User: How does an antibody grip a surface where oily side chains sit among charges of both signs? My target is a DUF493 domain-containing protein from uncultured Victivallis sp.

Target: MSEEPMKIRGEELKFPVDWEYRIIVDAAREENVRKEVEGCLRSHGISPTIHEGLHSGGGKYRTLKVPVTLLDRGMMDSLSADLAKIEGVKFLL

Starting Fv: VH: QVQLQQSGAELVKPGASVKISCKASGYNFERHFWNWVKQRPGKGLEWIGQILLAIDEINYNGKFKGKATLTADKSSSTAYMQFSSLTSEDSAVYFCARSDPFFLHGMAYWGQGTTLTVSS VL: DIQMTQTTSSLSASLGDRVSISCRASQDVHKSLNWYQQKPDGTVKLLIHYASILKSGVPSRFSGSGFGTDYSLTITNLEQEDIATYFCQQDRDDPQTFGAGTKLEIK

Predicted complex (target, then binder):
């Protein structure tokens, strides 16, 4: 069984950098996911600001827009992994 | 290296339908937004819509709802855009473009464009 | 829909010059603003994403700046290969929209 090759993420970023995550979530879980995202941000020393974006999938999904200052690659990798683990998050790149 | 290869130029009659393809190289075809963009001379660029197969998400510019249909096939790594009820207003160059692999900002990779001419 | 305005439709400059191309959004796009280059042969490539982040492989003489509704693309030490049309584009809200473009020519 072959595994997909590891991708090098963020190689074009020069840290520190202001960025905005776009987190596609189940609309039905939005309130809980929003709370978990806020907790995740606080655990990384970030004061949360979360904006709701456009609806997708005929109202099935919401997109949370999360501006952050990424201090280094370690922070980016750790925060991205933690956000992707949240139940109800359908997609985070 | 990601490369996007679009199907060739099309010459069609008004009222017809056409399907333009965009074949991608690389990995994770289903996990990227595939965008389509229209360019008419003097009219600039218009975003038609995008598709993300991993969650079956399709977003259309309202100007193209009912006109364009976006599909994609993971097994062939090919995105498709089908137009129906063509008029001379649909004559343009059409691009496919893929988003950045880590963040959903910007269309990082573009196909070569497909010229569509609608002529009676 | 968010309208993107590039008030300068064409721009003439000399090799070695510094040029700036402006882009204004009809509402705050929160730095969700990208810049593209379209060469005369029609090929398009991304230069700058998220207002100021340079795409990998793009020369460092390109830079982007701005926030809110006002953004700019700056090219320093202008080279012949920079002859192109430059488009700004917002991806804050659907439909994603482009400016009308600024054509750069070398005089």
């Amino acid at each position: 069984m072959s595994e997909e090759p590891m991708k090098i993420r963020g190689e074009e970023l020069k840290f520190p950098v202001d960025w905005e995550y776009r987190i596609i979530v189940d609309a039905a879980r939005e309130e809980n996911v929003r709370k978990e995202v806020e907790g995740c941000l606080r655990s990384h020393g970030i004061s949360p600001t979360i904006h709701e974006g456009l609806h997708s999938g005929g109202g099935k999904y919401r997109t949370l827009k999360v501006p952050v200052t990424l201090l280094d690659r370690g922070m980016m990798d750790s925060l991205s992994a933690d956000l992707a683990k949240i139940e109800g998050v359908k997609f985070l790149l | 290296q990601v490369q996007l290869q679009q199907s060739g130029a099309e010459l069609v009659k008004p009222g017809a339908s056409v399907k333009i393809s965009c074949k991608a190289s690389g990995y994770n075809f289903e996990r990227h937004f595939w965008n389509w963009v229209k360019q008419r001379p003097g009219k600039g660029l218009e975003w038609i819509g995008q598709i993300l197969l991993a969650i079956d998400e399709i977003n259309y510019n309202g100007k193209f709802k009912g006109k364009a249909t976006l599909t994609a096939d993971k097994s062939s790594s090919t995105a498709y855009m089908q137009f129906s009820s063509l008029t001379s207003e649909d004559s343009a160059v059409y691009f496919c473009a893929r988003s950045d692999p880590f963040f959903l900002h910007g269309m990082a990779y573009w196909g070569q464009g497909t010229t569509l001419t609608v002529s009676s | 829909d968010i309208q993107m305005t590039q008030t300068t439709s064409s721009l003439s400059a000399s090799l070695g010059d510094r040029v700036s191309i402006s882009c204004r959004a009809s509402q705050d796009v929160h730095k969700s603003l990208n810049w593209y280059q379209q060469k005369p042969d029609g090929t398009v490539k991304l230069l700058i994403h998220y207002a100021s982040i340079l795409k990998s492989g793009v020369p460092s003489r390109f830079s982007g700046s701005g926030f809110g509704t006002d953004y700019s693309l700056t090219i320093t030490n202008l080279e012949q290969e920079d002859i192109a049309t430059y488009f700004c584009q917002q991806d804050r809200d659907d439909p994603q929209t482009f400016g009308a473009g600024t054509k750069l020519e070398i005089k």

Reply: It must cover nonpolar groups while giving buried charges partners to replace water. This site, mostly strands, includes nonpolar W19, I24, F91 and L93 and charged D18, E20, R22 and K65. Antibody residues carry HC (heavy chain) or LC (light chain), and unprefixed residues are the target's. Numbering is sequential along each chain. All structures and outcomes here are model predictions, so experiments might show something different.

User: Tighter or looser binding after HC N28E, HC H32Q and HC P101L?

Reply: Much looser, by prediction. Originally, HC N28 and HC H32 have no lasting target contact, and HC P101 only grazes L93. The candidate cannot be placed reliably, so contacts don't explain the loss. Removing proline might reshape CDR-H3, but no substitution can be singled out.

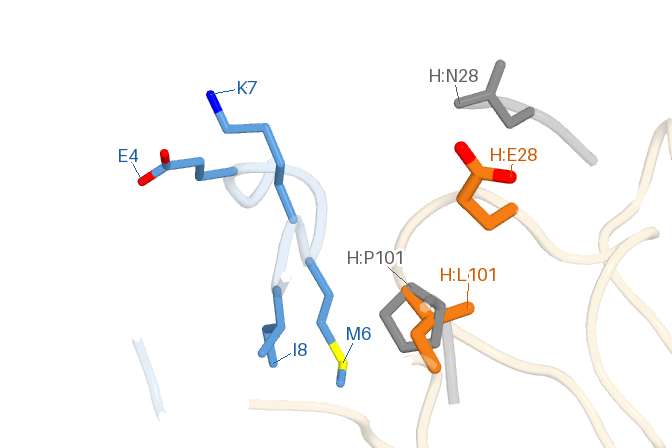
HC P101L and HC N28E are shown with target E4, M6, K7 and I8, with old side chains gray, new ones orange and target residues blue. Throughout, dashed lines are the polar contacts of just the one model drawn; the description keeps to bonds found in a majority of the models.

User: Do HC D100E, HC F102L and LC D94E undermine what the starting design does well?

Reply: Yes, they severely undermine predicted binding. Beforehand, HC F102 lies against K7, I8 and R9, LC D94 meets L54, and HC D100 has no consistent partner. The substitutions look conservative, yet together they leave no dependable binding arrangement to interpret.

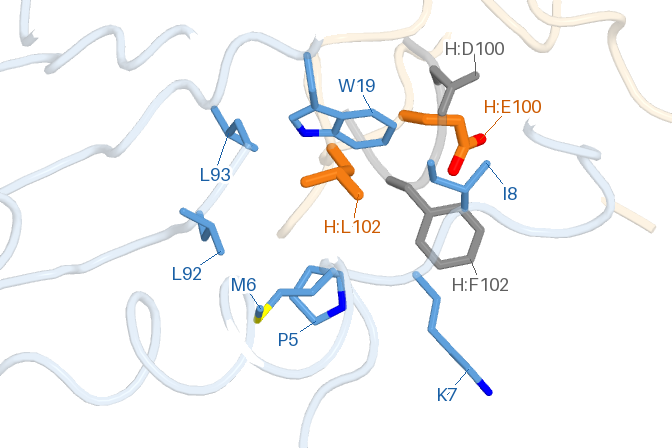
HC F102L and HC D100E appear with target residues including K7, I8, W19 and L93.

User: What would you expect LC R92W to do to binding strength?

Reply: Probably strengthen it, the predictions say. This CDR-L3 arginine forms a salt bridge with E20 but sits near the likewise positive K65. Tryptophan keeps the backbone hydrogen bond to K65 and rests against H51 and K65. Less repulsion and broader packing plausibly outweigh losing the bridge and the LC S32 hydrogen bond to E20. This becomes the best design so far.

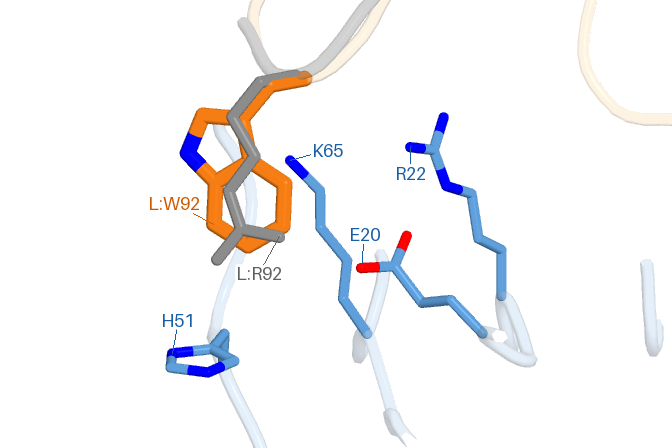
LC R92W is shown with target E20, R22, H51 and K65.

User: On that design, is binding tighter or looser after HC I58E?

Reply: Looser in the model, so isoleucine stays. Both residues merely brush G57 from CDR-H2, and the contacts offer no explanation.

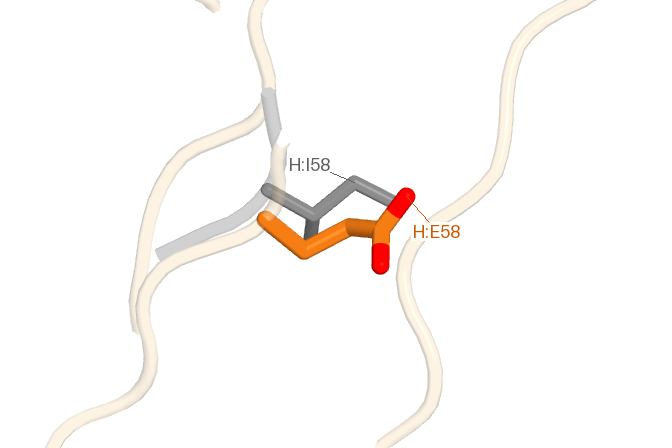
HC I58E is shown with no target residue close enough to draw.

User: Do HC D100L, HC F103G and LC K31L undermine the best design so far?

Reply: Yes, predicted binding weakens. HC G103 gains a backbone hydrogen bond with E20, but HC F103's packing against K7 and I8 goes, as do the salt bridges from HC D100 to K7 and LC K31 to D18. The antibody shifts, also separating HC R98 from E4. The lost charge pairs may outweigh the new bond.

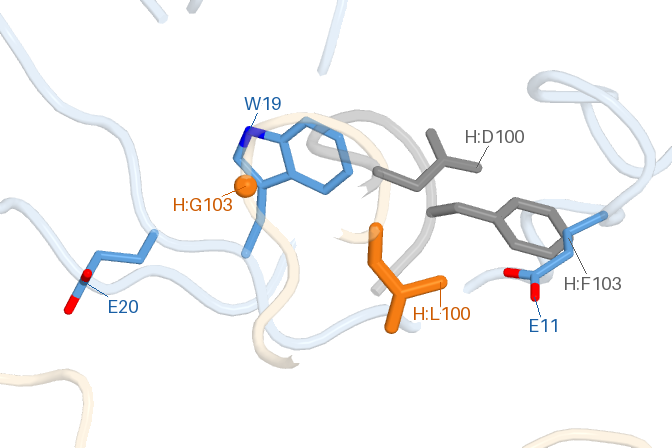
HC F103G and HC D100L appear with target E11, W19 and E20, with the old binder laid onto the new pose.

User: What should HC G26E do to binding, if anything?

Reply: Probably weaken it, by prediction. The CDR-H1 glycine skims S2, E3 and E4, whereas glutamate finds no steady partner. HC Y27 loses M6, and HC R98 loses its bridge to E4. Repulsion from this acidic stretch is a reasonable inference.

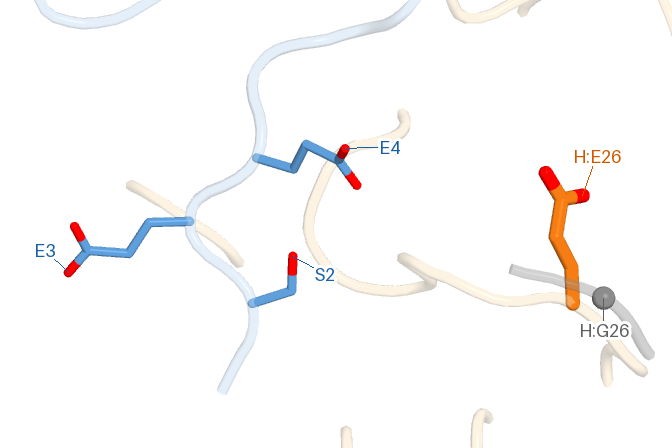
HC G26E is shown with target S2, E3 and E4.

User: Tighter or looser after HC E57L?

Reply: Tighter, as modelled. In CDR-H2, glutamate hydrogen-bonds to S56 and the G57 backbone. Leucine gives up those bonds and nestles against I24, S56 and Y61, which suggests that nonpolar coverage suits this patch. HC F103 also trades K7 for G10, L13 and W19, so the gain may not be wholly local. HC E57L joins LC R92W in the best design so far.

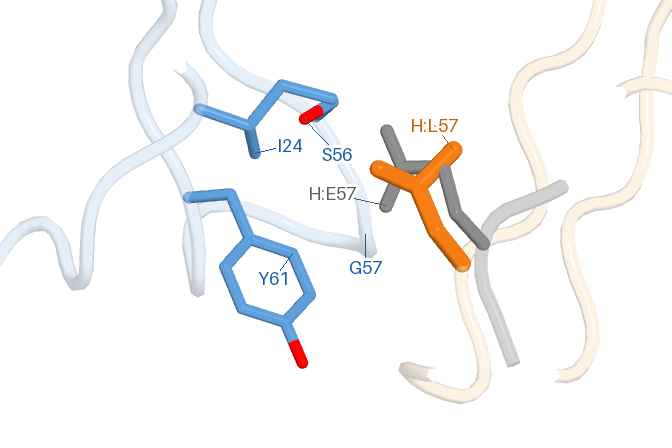
HC E57L appears with target I24, S56, G57 and Y61.

User: Does LC Y50Q undermine that design?

Reply: No, predicted binding keeps pace, though the substitution is not adopted. The CDR-L2 tyrosine spans D18, W19 and E20, while glutamine contacts only W19. The ring's wider coverage apparently adds little.

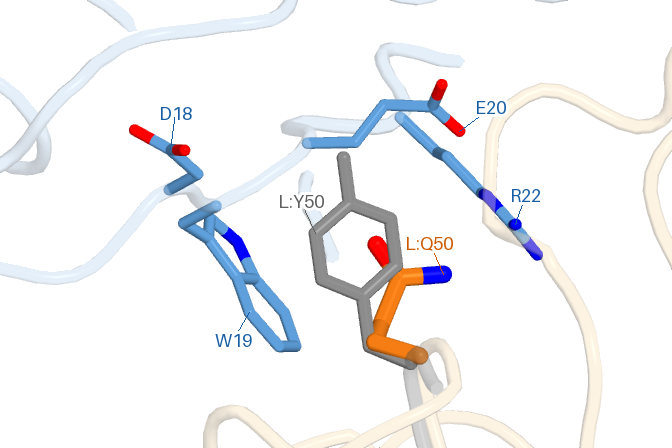
LC Y50Q is shown with target D18, W19, E20 and R22.

User: What do you expect from HC I55V, LC S32I and LC K55N?

Reply: Probably far weaker binding, according to the model. Beforehand, HC I55 fits against I24, Y61 and K90, LC S32 hydrogen-bonds to R22, and LC K55 sits near the like-charged K7. Valine has less reach and isoleucine lacks serine's hydroxyl. Either could matter, but the candidate's placement is too uncertain to tell.

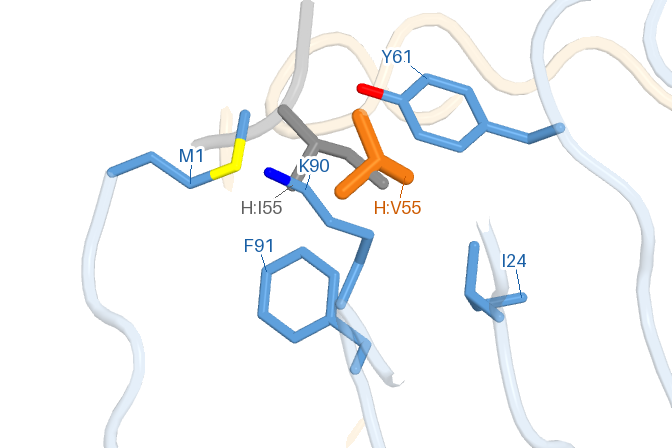
HC I55V appears with target residues including I24, Y61, K90 and F91.

User: Tighter or looser after HC Y109W?

Reply: Neither, really, in the prediction, so tyrosine stays. It hydrogen-bonds to K7 from CDR-H3, while tryptophan makes only glancing contact there. That bond seems dispensable.

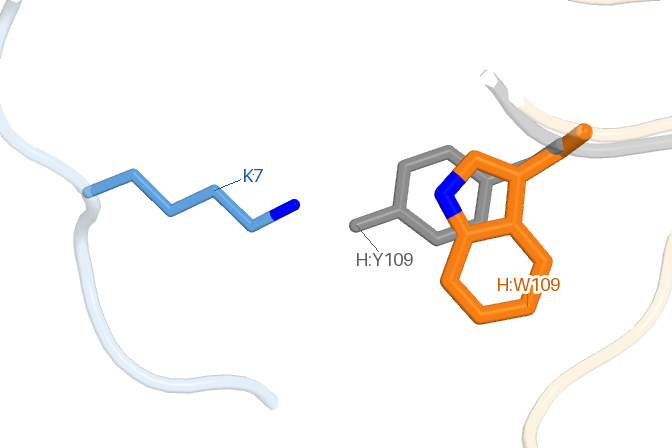
HC Y109W is shown with target K7.

User: Do HC H32Y, HC D100N and HC F103G undermine what already works?

Reply: No, they build on it, improving predicted binding, and all are carried forward. HC Y32 and HC N100 make no steady target contact, where histidine grazed E4 and aspartate held a like charge near it. HC G103 surrenders phenylalanine's packing against G10, L13, W19, Y21 and M76 for a backbone-to-backbone hydrogen bond with E20. The antibody shifts, bringing HC A54 and HC I55 onto F91 and HC L104 onto W19.

Glycine may let CDR-H3 approach the strand closely. However, the same bond forms in the unsuccessful candidate with HC D100L and LC K31L, so credit belongs to the combination.

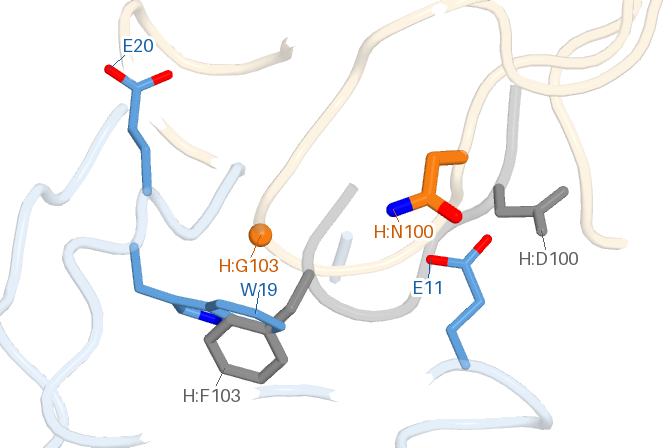
HC F103G and HC D100N appear with target E11, W19 and E20, with the old binder laid onto the new pose.

User: How would you expect HC L57N, HC F102W and LC D91Q to affect binding?

Reply: They probably weaken it greatly, and the model finds no trustworthy complex. In the best design so far, HC L57 touches S56, HC F102 sits against I8, W19 and L93, and LC D91 forms a salt bridge with R22. Neutralizing that partner, crowding the ring's site or making leucine polar could each contribute.

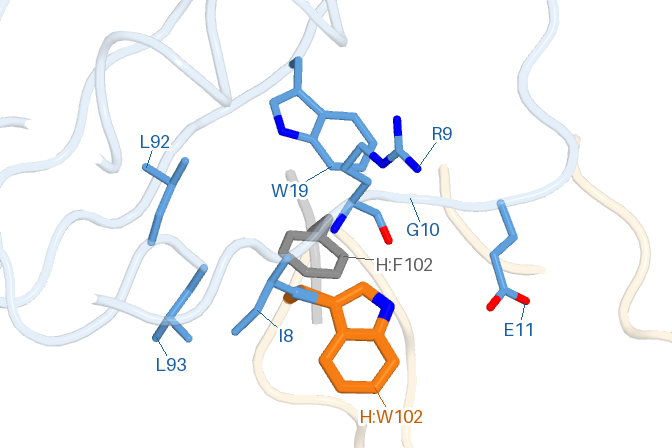
HC F102W is shown with target residues including I8, W19 and L93.

User: Tighter or looser after LC S56Y, LC W92L and LC D94H?

Reply: Looser, as computed. LC Y56 contacts E12 where serine met E11. LC L92 loses tryptophan's packing against H51 and K65 but adds a backbone bond to L54. LC H94 engages L54 more fully than aspartate and bonds to the H55 backbone. Meanwhile, hydrogen bonds from LC S32 and the LC D91 backbone to R22 disappear, along with the LC D93 bridge to K65. The new contacts apparently cannot repay those losses.

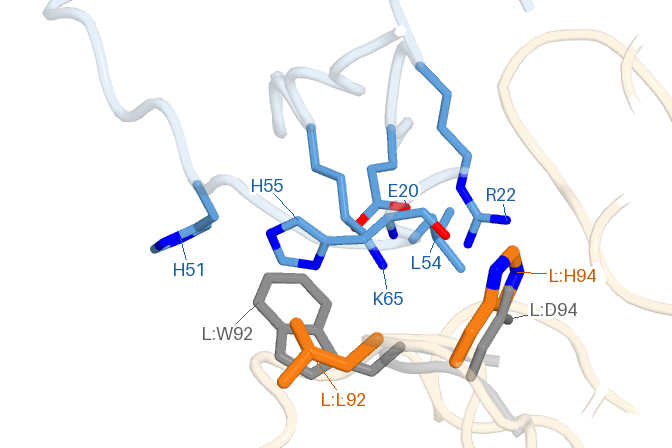
LC W92L and LC D94H appear with target E20, R22, H51, L54, H55 and K65.

User: Do LC I53Y, LC D91W and LC W92E undermine the best design so far?

Reply: Yes, predicted binding falls sharply. Beforehand, LC I53 contacts V17, LC D91 pairs with R22, and LC W92 covers H51 and K65. Replacing R22's acidic partner with a bulky ring and putting glutamate near E20 could both be costly, though no reliable structure emerges to confirm it.

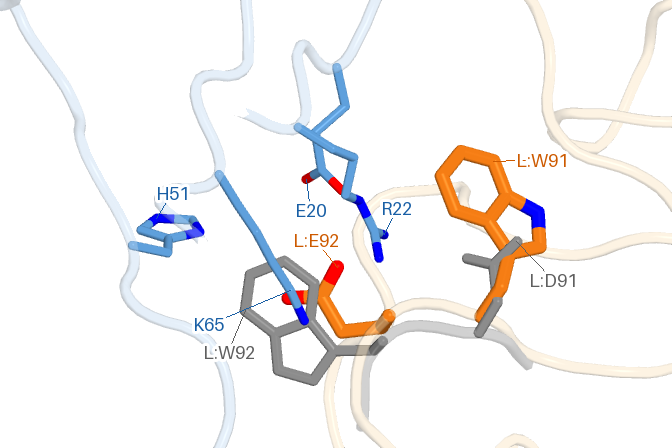
LC W92E and LC D91W are shown with target E20, R22, H51 and K65.

User: What would HC F102S do to binding strength, if anything?

Reply: Probably nothing, by prediction, so phenylalanine stays. Serine retains contact with L93 while losing I8 and W19. The ring seems unnecessary in this setting, which cautions against blaming HC F102L or HC F102W alone for their candidates' losses.

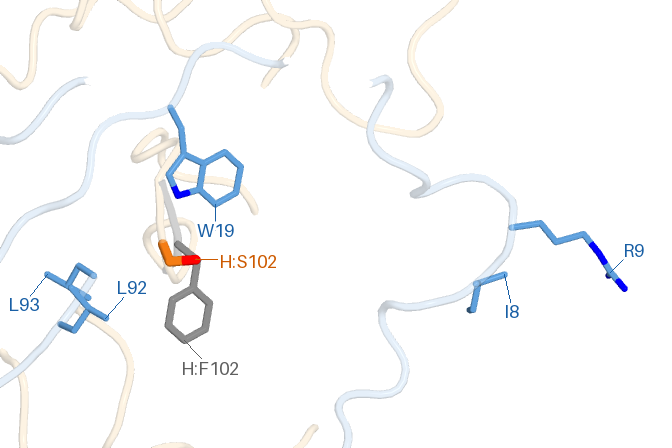
HC F102S appears with target I8, R9, W19, L92 and L93.

User: Which design is best overall, and what does this target want?

Reply: The best carries HC H32Y, HC E57L, HC D100N, HC F103G and LC R92W. Its predicted binding is far better than the starting design's, and its interface is confidently modelled.

Final Fv: VH: QVQLQQSGAELVKPGASVKISCKASGYNFERYFWNWVKQRPGKGLEWIGQILLAIDLINYNGKFKGKATLTADKSSSTAYMQFSSLTSEDSAVYFCARSNPFGLHGMAYWGQGTTLTVSS VL: DIQMTQTTSSLSASLGDRVSISCRASQDVHKSLNWYQQKPDGTVKLLIHYASILKSGVPSRFSGSGFGTDYSLTITNLEQEDIATYFCQQDWDDPQTFGAGTKLEIK

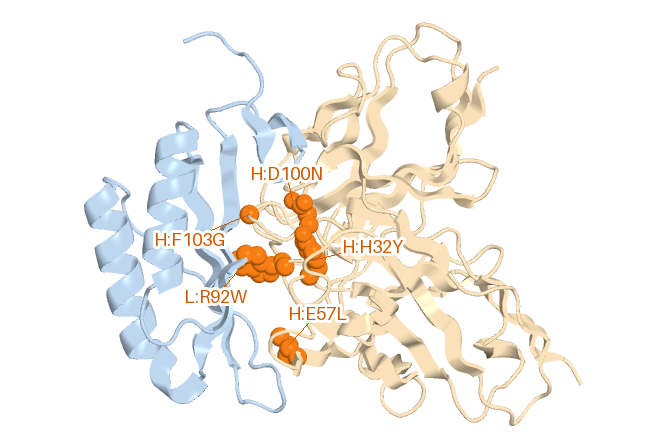
The whole final complex shows the target in pale blue and the binder in pale orange, with side chains changed from the start as orange spheres.

The predictions favor nonpolar heavy-chain side chains around I24, Y61, F91 and L93, supplied by HC F33, HC L52, HC A54 and HC I55, with HC L57 beside S56 and HC L104 on W19. They favor backbone pairing with E20 through HC G103 when HC Y32 and neutral HC N100 accompany it.

On the light chain, they favor aromatic LC W92 against H51 and K65, plus partners for the target's charges: basic LC K31 for D18, acidic LC D91 for R22, acidic LC D93 for K65, and the LC S32 hydroxyl for E20 and R22. Support for these polar pairings is indirect, since candidates that disrupt them and fare worse carry several substitutions.

LC Y50, HC F102 and HC Y109 each tolerate the single substitution tried. The predictions argue against glutamate in place of HC G26 or HC I58, and against combinations that strip partners from R22 or K65.